The target is a response regulator from Flammeovirgaceae, and the sequence used here may represent a single domain of the protein. Its site consists of a helical face near the N-terminus and several neighbouring loops. The binder is a nanobody (VHH).

Target sequence: MDNNNYLIVEDQDIETMVTSRLIKKWFPDLVSTEKRNGKEALEYLSNSKNKFPGMIMVDLIMPIMDGFEFLERYDKTFHSKHPNTIVIVFTTSINPRDKTKALSFKCVSGFLEKPIGKDELMKVLK

Starting nanobody sequence: QVQLVESGGRLVQTGGSLRLSCAASGDTIIIHYMGWFRQAPGKEREFVAAIYIRTGTTYYADSVAGRFTISRDNAKNTVALQMNSLKPEDTAIYYCAASVSSSSGYLTQYWGQGTQVTVSS

Predicted starting complex, target first:
């Protein structure tokens, strides 16, 4: 990771709070920004006043703009400009086609099932 | 649809204990997390505790760790929050929340109506 800032893109308050607390416990220096859907996340990433995150954790299922649409737009607009940003999909989907589709995006470095685990996250961060 | 009903909020003295309960009901439901948030007057709603329903793994805000215990009780789709060593700053409306999975794994968040906890000095 190029810096200690990371982005959580997740519409569920419990999921966001559990994820951020696990990561704070495991990696106390990481600082989260939290957005509730893909549209808010893209607006944040497009604002040059914001430091671009070293890691993005995005859920697949969200209102307004879901994770797949976010990944599609991210691939086209940000991935080549920020090749060191680690993009992780994290989800509870049991549909194996969701994993295949998520991993088809060039920007995606990992696919994690909720609840996330330390060892699984460390493997993607390396 | 899923409904969450909290119970157990009341007035207690500093140092006292209180147990909140939350029951989830609805059509076929698979719950991932249940938890508690609270909102004091003039403050933003803050996380209190959560439990992963499948494994029983628990998560706590720093301000309540060691004093509050979240548990899944013997009734299916019900959780409890045992609150010990209560302080005036624990005064708030306590909201139950749940992340509920569809058959496709999509999560929907539900909130209860809230139950008032008041801790007097």
């Amino acid at each position: 990771m190029d810096n200690n800032n990371y982005l959580i893109v997740e519409d569920q308050d419990i999921e966001t709070m559990v994820t951020s607390r696990l990561i704070k416990k495991w990696f106390p220096d990481l600082v989260s920004t939290e957005k509730r859907n893909g549209k808010e996340a893209l607006e944040y990433l497009s604002n040059s006043k914001n430091k671009f995150p070293g890691m993005i954790m995005v859920d697949l299922i969200m209102p307004i703009m879901d994770g797949f649409e976010f990944l599609e737009r991210y691939d086209k607009t940000f991935h080549s400009k920020h090749p060191n940003t680690i993009v992780i999909v994290f989800t509870t989907s049991i549909n194996p086609r969701d994993k295949t589709k998520a991993l088809s995006f060039k920007c995606v470095s990992g696919f994690l099932e909720k609840p996330i685990g330390k060892d699984e996250l460390m493997k993607v961060l390396k | 649809q899923v409904q969450l009903v909290e119970s157990g909020g009341r007035l207690v003295q500093t140092g006292g204990s209180l147990r909140l309960s939350c029951a989830a009901s609805g059509d076929t439901i698979i719950i991932h997390y249940m938890g508690w948030f609270r909102q004091a007057p003039g403050k933003e709603r803050e996380f209190v505790a959560a439990i992963y329903i499948r494994t029983g793994t628990t998560y706590y805000a720093d301000s309540v760790a060691g004093r509050f215990t979240i548990s899944r009780d013997n009734a299916k789709n019900t959780v409890a929050l045992q609150m010990n060593s209560l302080k005036p700053e624990d005064t708030a409306i306590y909201y139950c929340a749940a992340s509920v999975s569809s058959s496709s794994g999509y999560l929907t968040q539900y909130w209860g109506q809230g139950t008032q906890v008041t801790v007097s000095s």

Residues are numbered sequentially along each chain, without an antibody numbering scheme. All structures and effects on binding described here are computed, and none has been measured.

The helical part of the target site presents acidic D13 and E15, hydrophobic I14, M17, V18 and L22, and basic R21. The loops add D11, Q12, R36, I61, P63, T92, K114 and P115. In the starting model, binder Y33, F37, F47, Y59, A97 and W111 cover the helix, while binder H32 and Y52 rest against target T92 and P115, respectively. CDR3 supplies hydrogen bonds to target Q12, D13, I14, E15 and T92.

Trial 1 introduces S99Q and Y106G into CDR3, and the variant comes out far behind the starting design in the prediction. Originally, binder S99 hydrogen-bonds to target E15 and binder Y106 lies against target I61. The variant cannot be placed reliably on the target, so its contacts are unknown. Glutamine may be too long for the space serine occupies, and glycine removes an aromatic ring while making the loop more flexible. Neither mutation is kept.

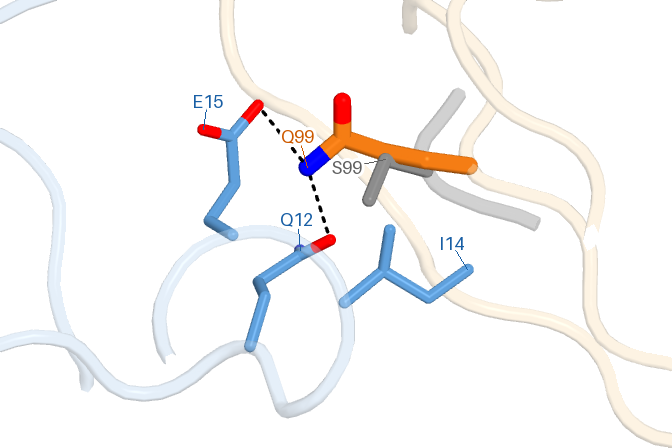
S99Q beside target Q12, I14 and E15, with the old side chain in gray, the new one in orange and target residues in blue. These views use one predicted model apiece and draw its polar contacts as dashes; the text goes by what most predictions agree on, which may be fewer bonds.

In trial 2, the CDR3 mutations A98D and L107E are predicted to be beneficial relative to the starting design. Binder position 98 only grazes target I14, as either residue. Binder L107 touches target Q12, E15 and T92 and bonds to Q12 through its backbone, whereas E107 lies against target I61 and T92 and hydrogen-bonds to T92. Binder S99 also gains a hydrogen bond to target Q12. These gains may outweigh the approach of E107 to the like-charged target D59, the loss of backbone hydrogen bonds from binder G105 and Q109, and the departure of binder Y106 from target I61. Neither mutation can be credited alone, and both are carried forward.

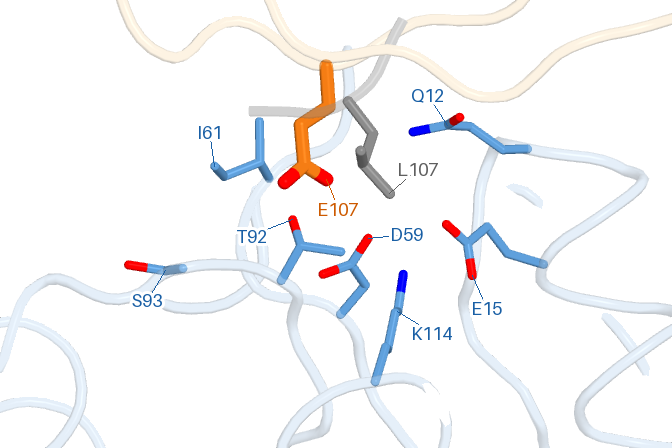
L107E among target Q12, E15, D59, I61 and T92.

Trial 3 combines Y33F in CDR1 with T108V in CDR3, a pair predicted to be strongly deleterious relative to the best design so far. Binder F33 keeps the tyrosine's contacts with target I14, E15 and V18, and binder position 108 remains at the fringe of target Q12. The only contact lost is between binder F37 and target M17, which does not explain so large an effect. The pair is discarded.

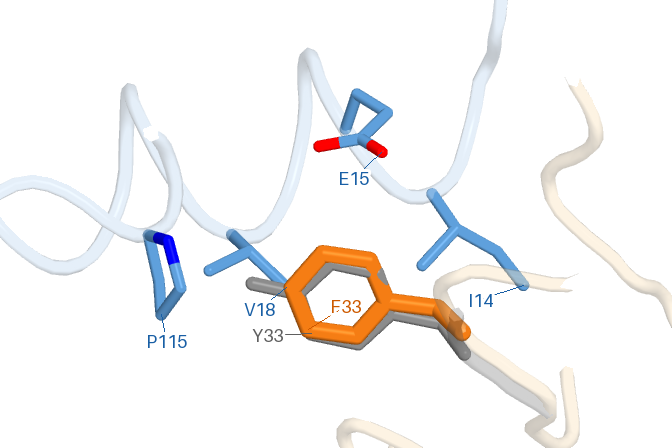
Y33F with target I14, E15, V18 and P115.

With H32R in CDR1 and T108R in CDR3, trial 4 comes out ahead in the prediction. Binder R32 retains the histidine's contact with target T92 and adds a salt bridge to target E15. Where binder T108 hardly reaches target Q12, R108 extends along target D11, Q12 and I61, forms salt bridges with target D11 and D59, and hydrogen-bonds to the I61 backbone. Binder E107 is no longer close to target D59, and the hydrogen bond to target Q12 passes from binder S99 to the backbone of binder V100. Long cationic side chains plausibly suit this acidic surface, although their separate contributions are unresolved. The variant becomes the best design so far.

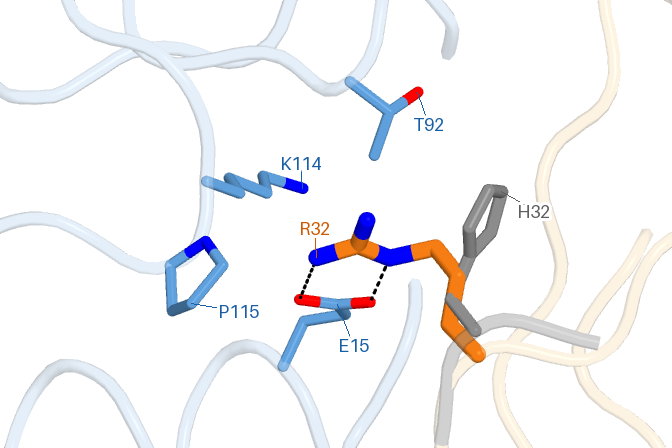
H32R near target E15, T92, K114 and P115.

Trial 5 tests T55D in CDR2 with S99L in CDR3 and comes out behind in the prediction. Binder position 55 has no persistent contact with the target before or after. Binder L99 touches target Q12, I14 and E15 but cannot make the serine's hydrogen bond to E15. The backbone bond from binder V100 to target Q12 also disappears, as do contacts from binder Y33 to target E15 and from binder A97 to target I14. A bulkier, nonpolar residue may unsettle this polar region. Neither mutation is retained.

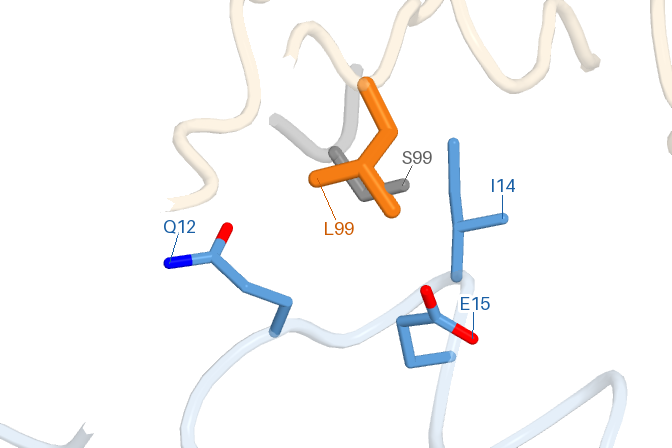
S99L alongside target Q12, I14 and E15.

The CDR3 mutations of trial 6, S99N and R108E, are predicted to be deleterious. Binder N99 hydrogen-bonds to target Q12 instead of E15, and binder V100 loses its backbone bond to Q12. Binder E108 gives up the arginine's salt bridges to target D11 and D59 and its bond to the target I61 backbone, keeping only a marginal contact with Q12. Reversing the charge beside an acidic patch is a likely cost, though the change at position 99 may contribute too. The trial 4 design stands.

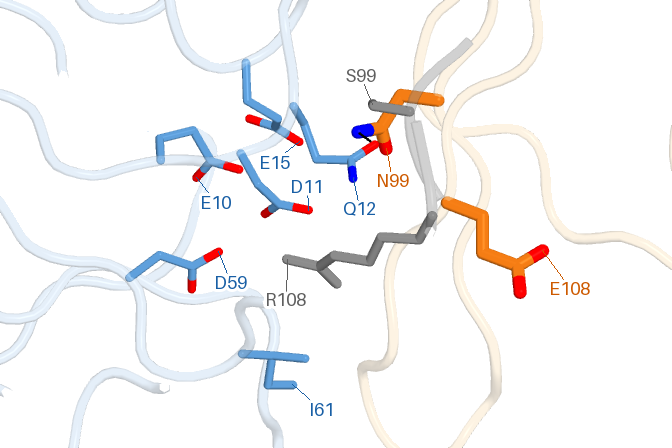
S99N and R108E with target E10, D11, Q12, E15, D59 and I61.

Trial 7 makes S99D and S101A in CDR3, and the prediction puts it behind the best design so far. Binder D99 still touches target Q12, but it places a carboxylate beside target E15, where serine offers a hydrogen bond. Binder A101 loses the serine's faint contact with target T92. New hydrogen bonds from binder Y33 to target E15 and from binder Q109 to target D13 apparently do not compensate. Charge repulsion is a reasonable explanation, and the pair is dropped.

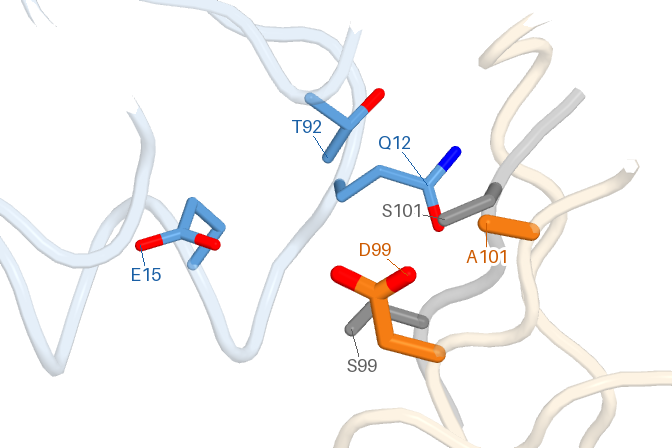
S99D and S101A near target Q12, E15 and T92.

In trial 8, S99G and S103R, both in CDR3, are predicted to be strongly deleterious. With no side chain, binder G99 loses the hydrogen bond to target E15 and only brushes target Q12. Binder S103 lies at the edge of target I61, while R103 finds no lasting partner. Nearby contacts rearrange: binder Y33 leaves target V18 and engages Q12, binder Y52 bonds to target E15, and binder V100 loses its backbone bond to target Q12. This suggests that serine helps organise its neighbours, although an effect of the arginine cannot be excluded. Both mutations are set aside.

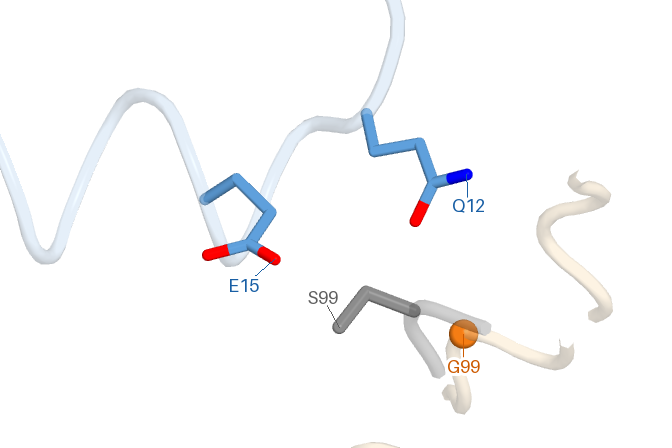
S99G next to target Q12 and E15.

Trial 9 pairs R32Y in CDR1 with Y52V in CDR2 and comes out far behind in the prediction. In the best design so far, binder R32 forms a salt bridge with target E15 and touches T92, and binder Y52 rests on target P115. No dependable binding geometry emerges for the variant. Tyrosine cannot supply the positive charge, and valine may be too short to reach the proline, but these explanations rest on chemistry alone. The pair is not adopted.

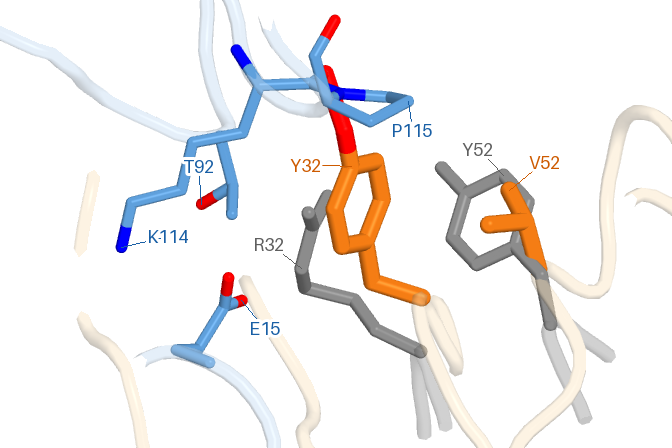
R32Y and Y52V with target E15, T92, K114 and P115.

For trial 10, Y33F in CDR1 is joined by S99V in CDR3, and the predicted effect is strongly deleterious. Binder F33 keeps target I14 and V18 but loses E15, while binder V99 touches target I14 in place of Q12 and E15. The nanobody shifts on the target, separating binder F37, F47 and Y59 from target D13, M17 and V18, respectively, although binder R54 gains a salt bridge to target E113. Removing both hydroxyl groups near target E15 may loosen the nanobody's alignment on the helix. The best design so far is unchanged.

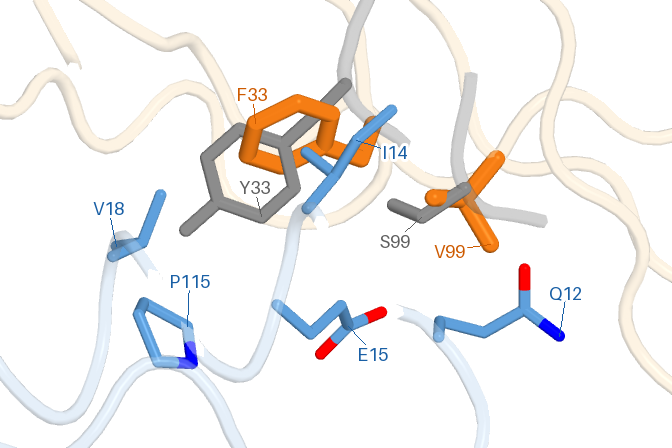
Y33F and S99V among target Q12, I14, E15, V18 and P115.

Trial 11, with A97V and D98L in CDR3, comes out behind in the prediction. Binder V97 contacts target I14 as alanine does, and binder L98, like the aspartate, is peripheral. The main differences are indirect. Binder S99 switches its hydrogen bond from target E15 to Q12, binder F37 loses target I14, and binder E107 approaches the like-charged target E10 and E15. The added hydrophobic bulk seems to disturb the loop without finding new partners, and neither mutation is kept.

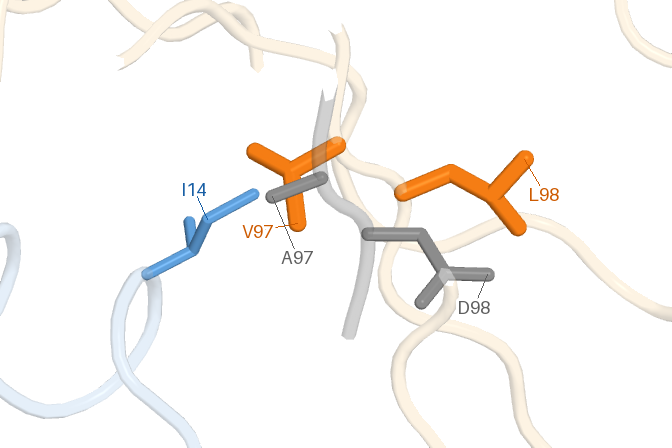
A97V and D98L beside target I14.

Trial 12 places S99E and R108W in CDR3 and is predicted to be strongly deleterious. The variant's position on the target is too uncertain for contacts to be assigned. Glutamate at binder position 99 would replace a hydrogen bond to target E15 with a like charge, and tryptophan at position 108 could not maintain the salt bridges to target D11 and D59. Either change could account for the result, and both are discarded.

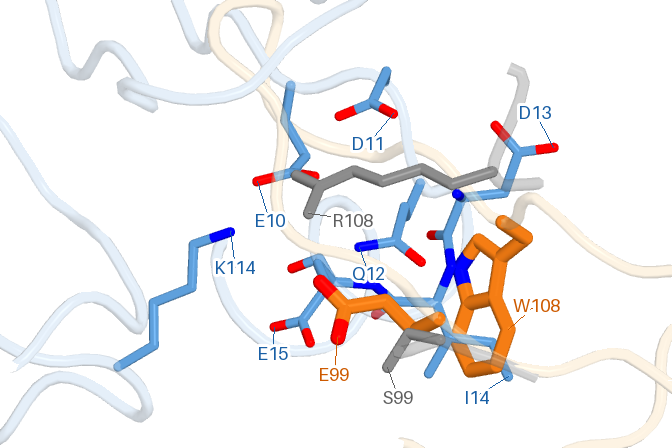
R108W and S99E, with the variant superimposed on the earlier design's pose, near target E10, D11, Q12, D13, I14, E15 and K114.

In trial 13, the CDR3 mutations D98A and Y106R are predicted to be about neutral. Binder D98 only skims target Q12 and I14, and the restored alanine skims I14. Binder Y106 is by now in slight contact with target P63, and R106 has no stable target partner. Elsewhere, binder S99 loses its contacts with target Q12 and E15, while binder F37 regains target M17 and binder Q109 gains a hydrogen bond to target D13. These changes may roughly cancel. The trial 4 design remains the best design so far.

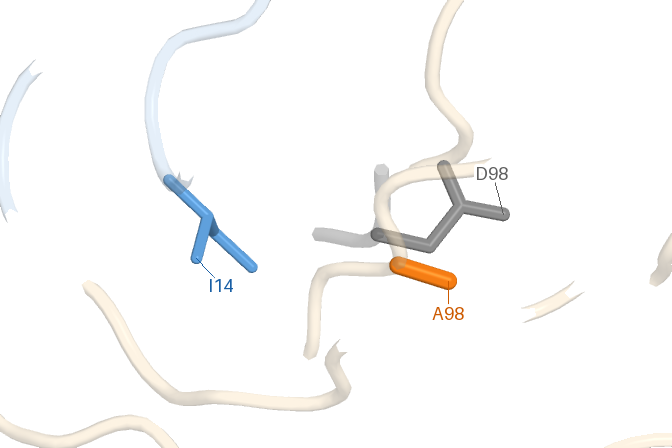
D98A next to target I14.

Trial 14 combines Y52L in CDR2 with Y106R in CDR3 and comes out ahead in the prediction. Binder L52 preserves the contact with target P115, so an aliphatic side chain can serve against this nonpolar ring. Binder R106 again makes no sustained target contact. As in trial 13, binder F37 reaches target M17 and binder Q109 bonds to target D13, but here binder S99 keeps its contacts, while binder A97 loses target I14. Retaining the serine's interactions may explain the difference, though neither mutation is tested alone. Both are carried forward.

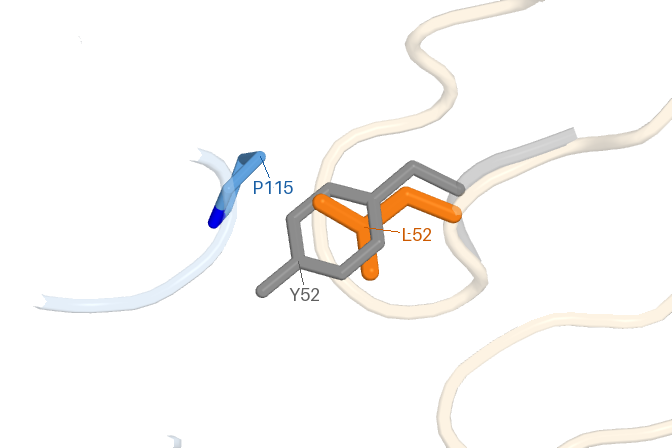
Y52L beside target P115.

Trial 15 applies R32K in CDR1 and Q109D in CDR3 to this design, and the pair is predicted to be strongly deleterious. Binder K32 keeps the salt bridge to target E15 and adds hydrogen bonds to target T92 and the K114 backbone. Binder D109 still touches target Q12 and bonds to the target D13 backbone, but the glutamine's hydrogen bond to the D13 side chain gives way to a close pairing of negative charges. Binder L52 also loses target P115. Repulsion at D13 is the more evident liability, although the lysine may share responsibility. Neither mutation is retained.

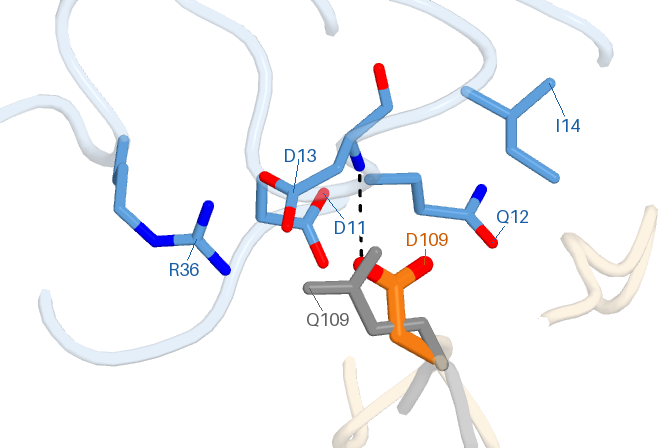
Q109D among target D11, Q12, D13, I14 and R36.

The best design overall is that of trial 14, which carries H32R, Y52L, A98D, Y106R, L107E and T108R. It comes out far ahead of the starting design in the prediction, and its interface is modelled with confidence.

Final nanobody sequence: QVQLVESGGRLVQTGGSLRLSCAASGDTIIIRYMGWFRQAPGKEREFVAAILIRTGTTYYADSVAGRFTISRDNAKNTVALQMNSLKPEDTAIYYCADSVSSSSGRERQYWGQGTQVTVSS

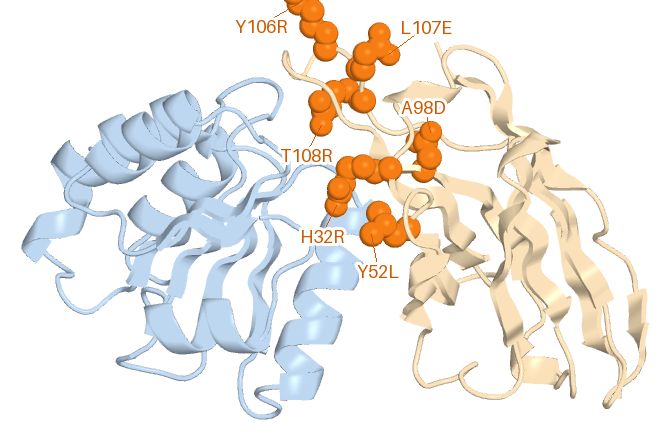
The whole final complex, with the target in pale blue, the binder in pale orange and side chains that differ from the start as orange spheres.

The predictions favor a binder that meets the target's acidic residues with positive charges and hydrogen-bond donors. In the final model, binder R32, R45 and R108 form salt bridges with target E15, D13 and D11, respectively. Neutral Q109 of the binder bonds to target D13, and the binder V100 backbone bonds to target Q12. Binder position 99 appears to suit a small hydroxyl-bearing side chain directed at target E15: every variant replacing the serine falls behind, although each carries a second mutation.

Along the target helix, the favored design keeps aromatic binder residues Y33, F37, F47 and Y59 over target I14, M17, V18 and L22, with binder W111 against target D13 and binder D62 paired with target R21. At binder position 52, leucine or tyrosine covers target P115. Because mutations come in pairs, preferences at single positions remain inferences. With that limit, the predictions argue against acidic residues at binder positions 99, 108 and 109, against giving up the arginines at 32 and 108, and against removing the hydroxyl group of Y33.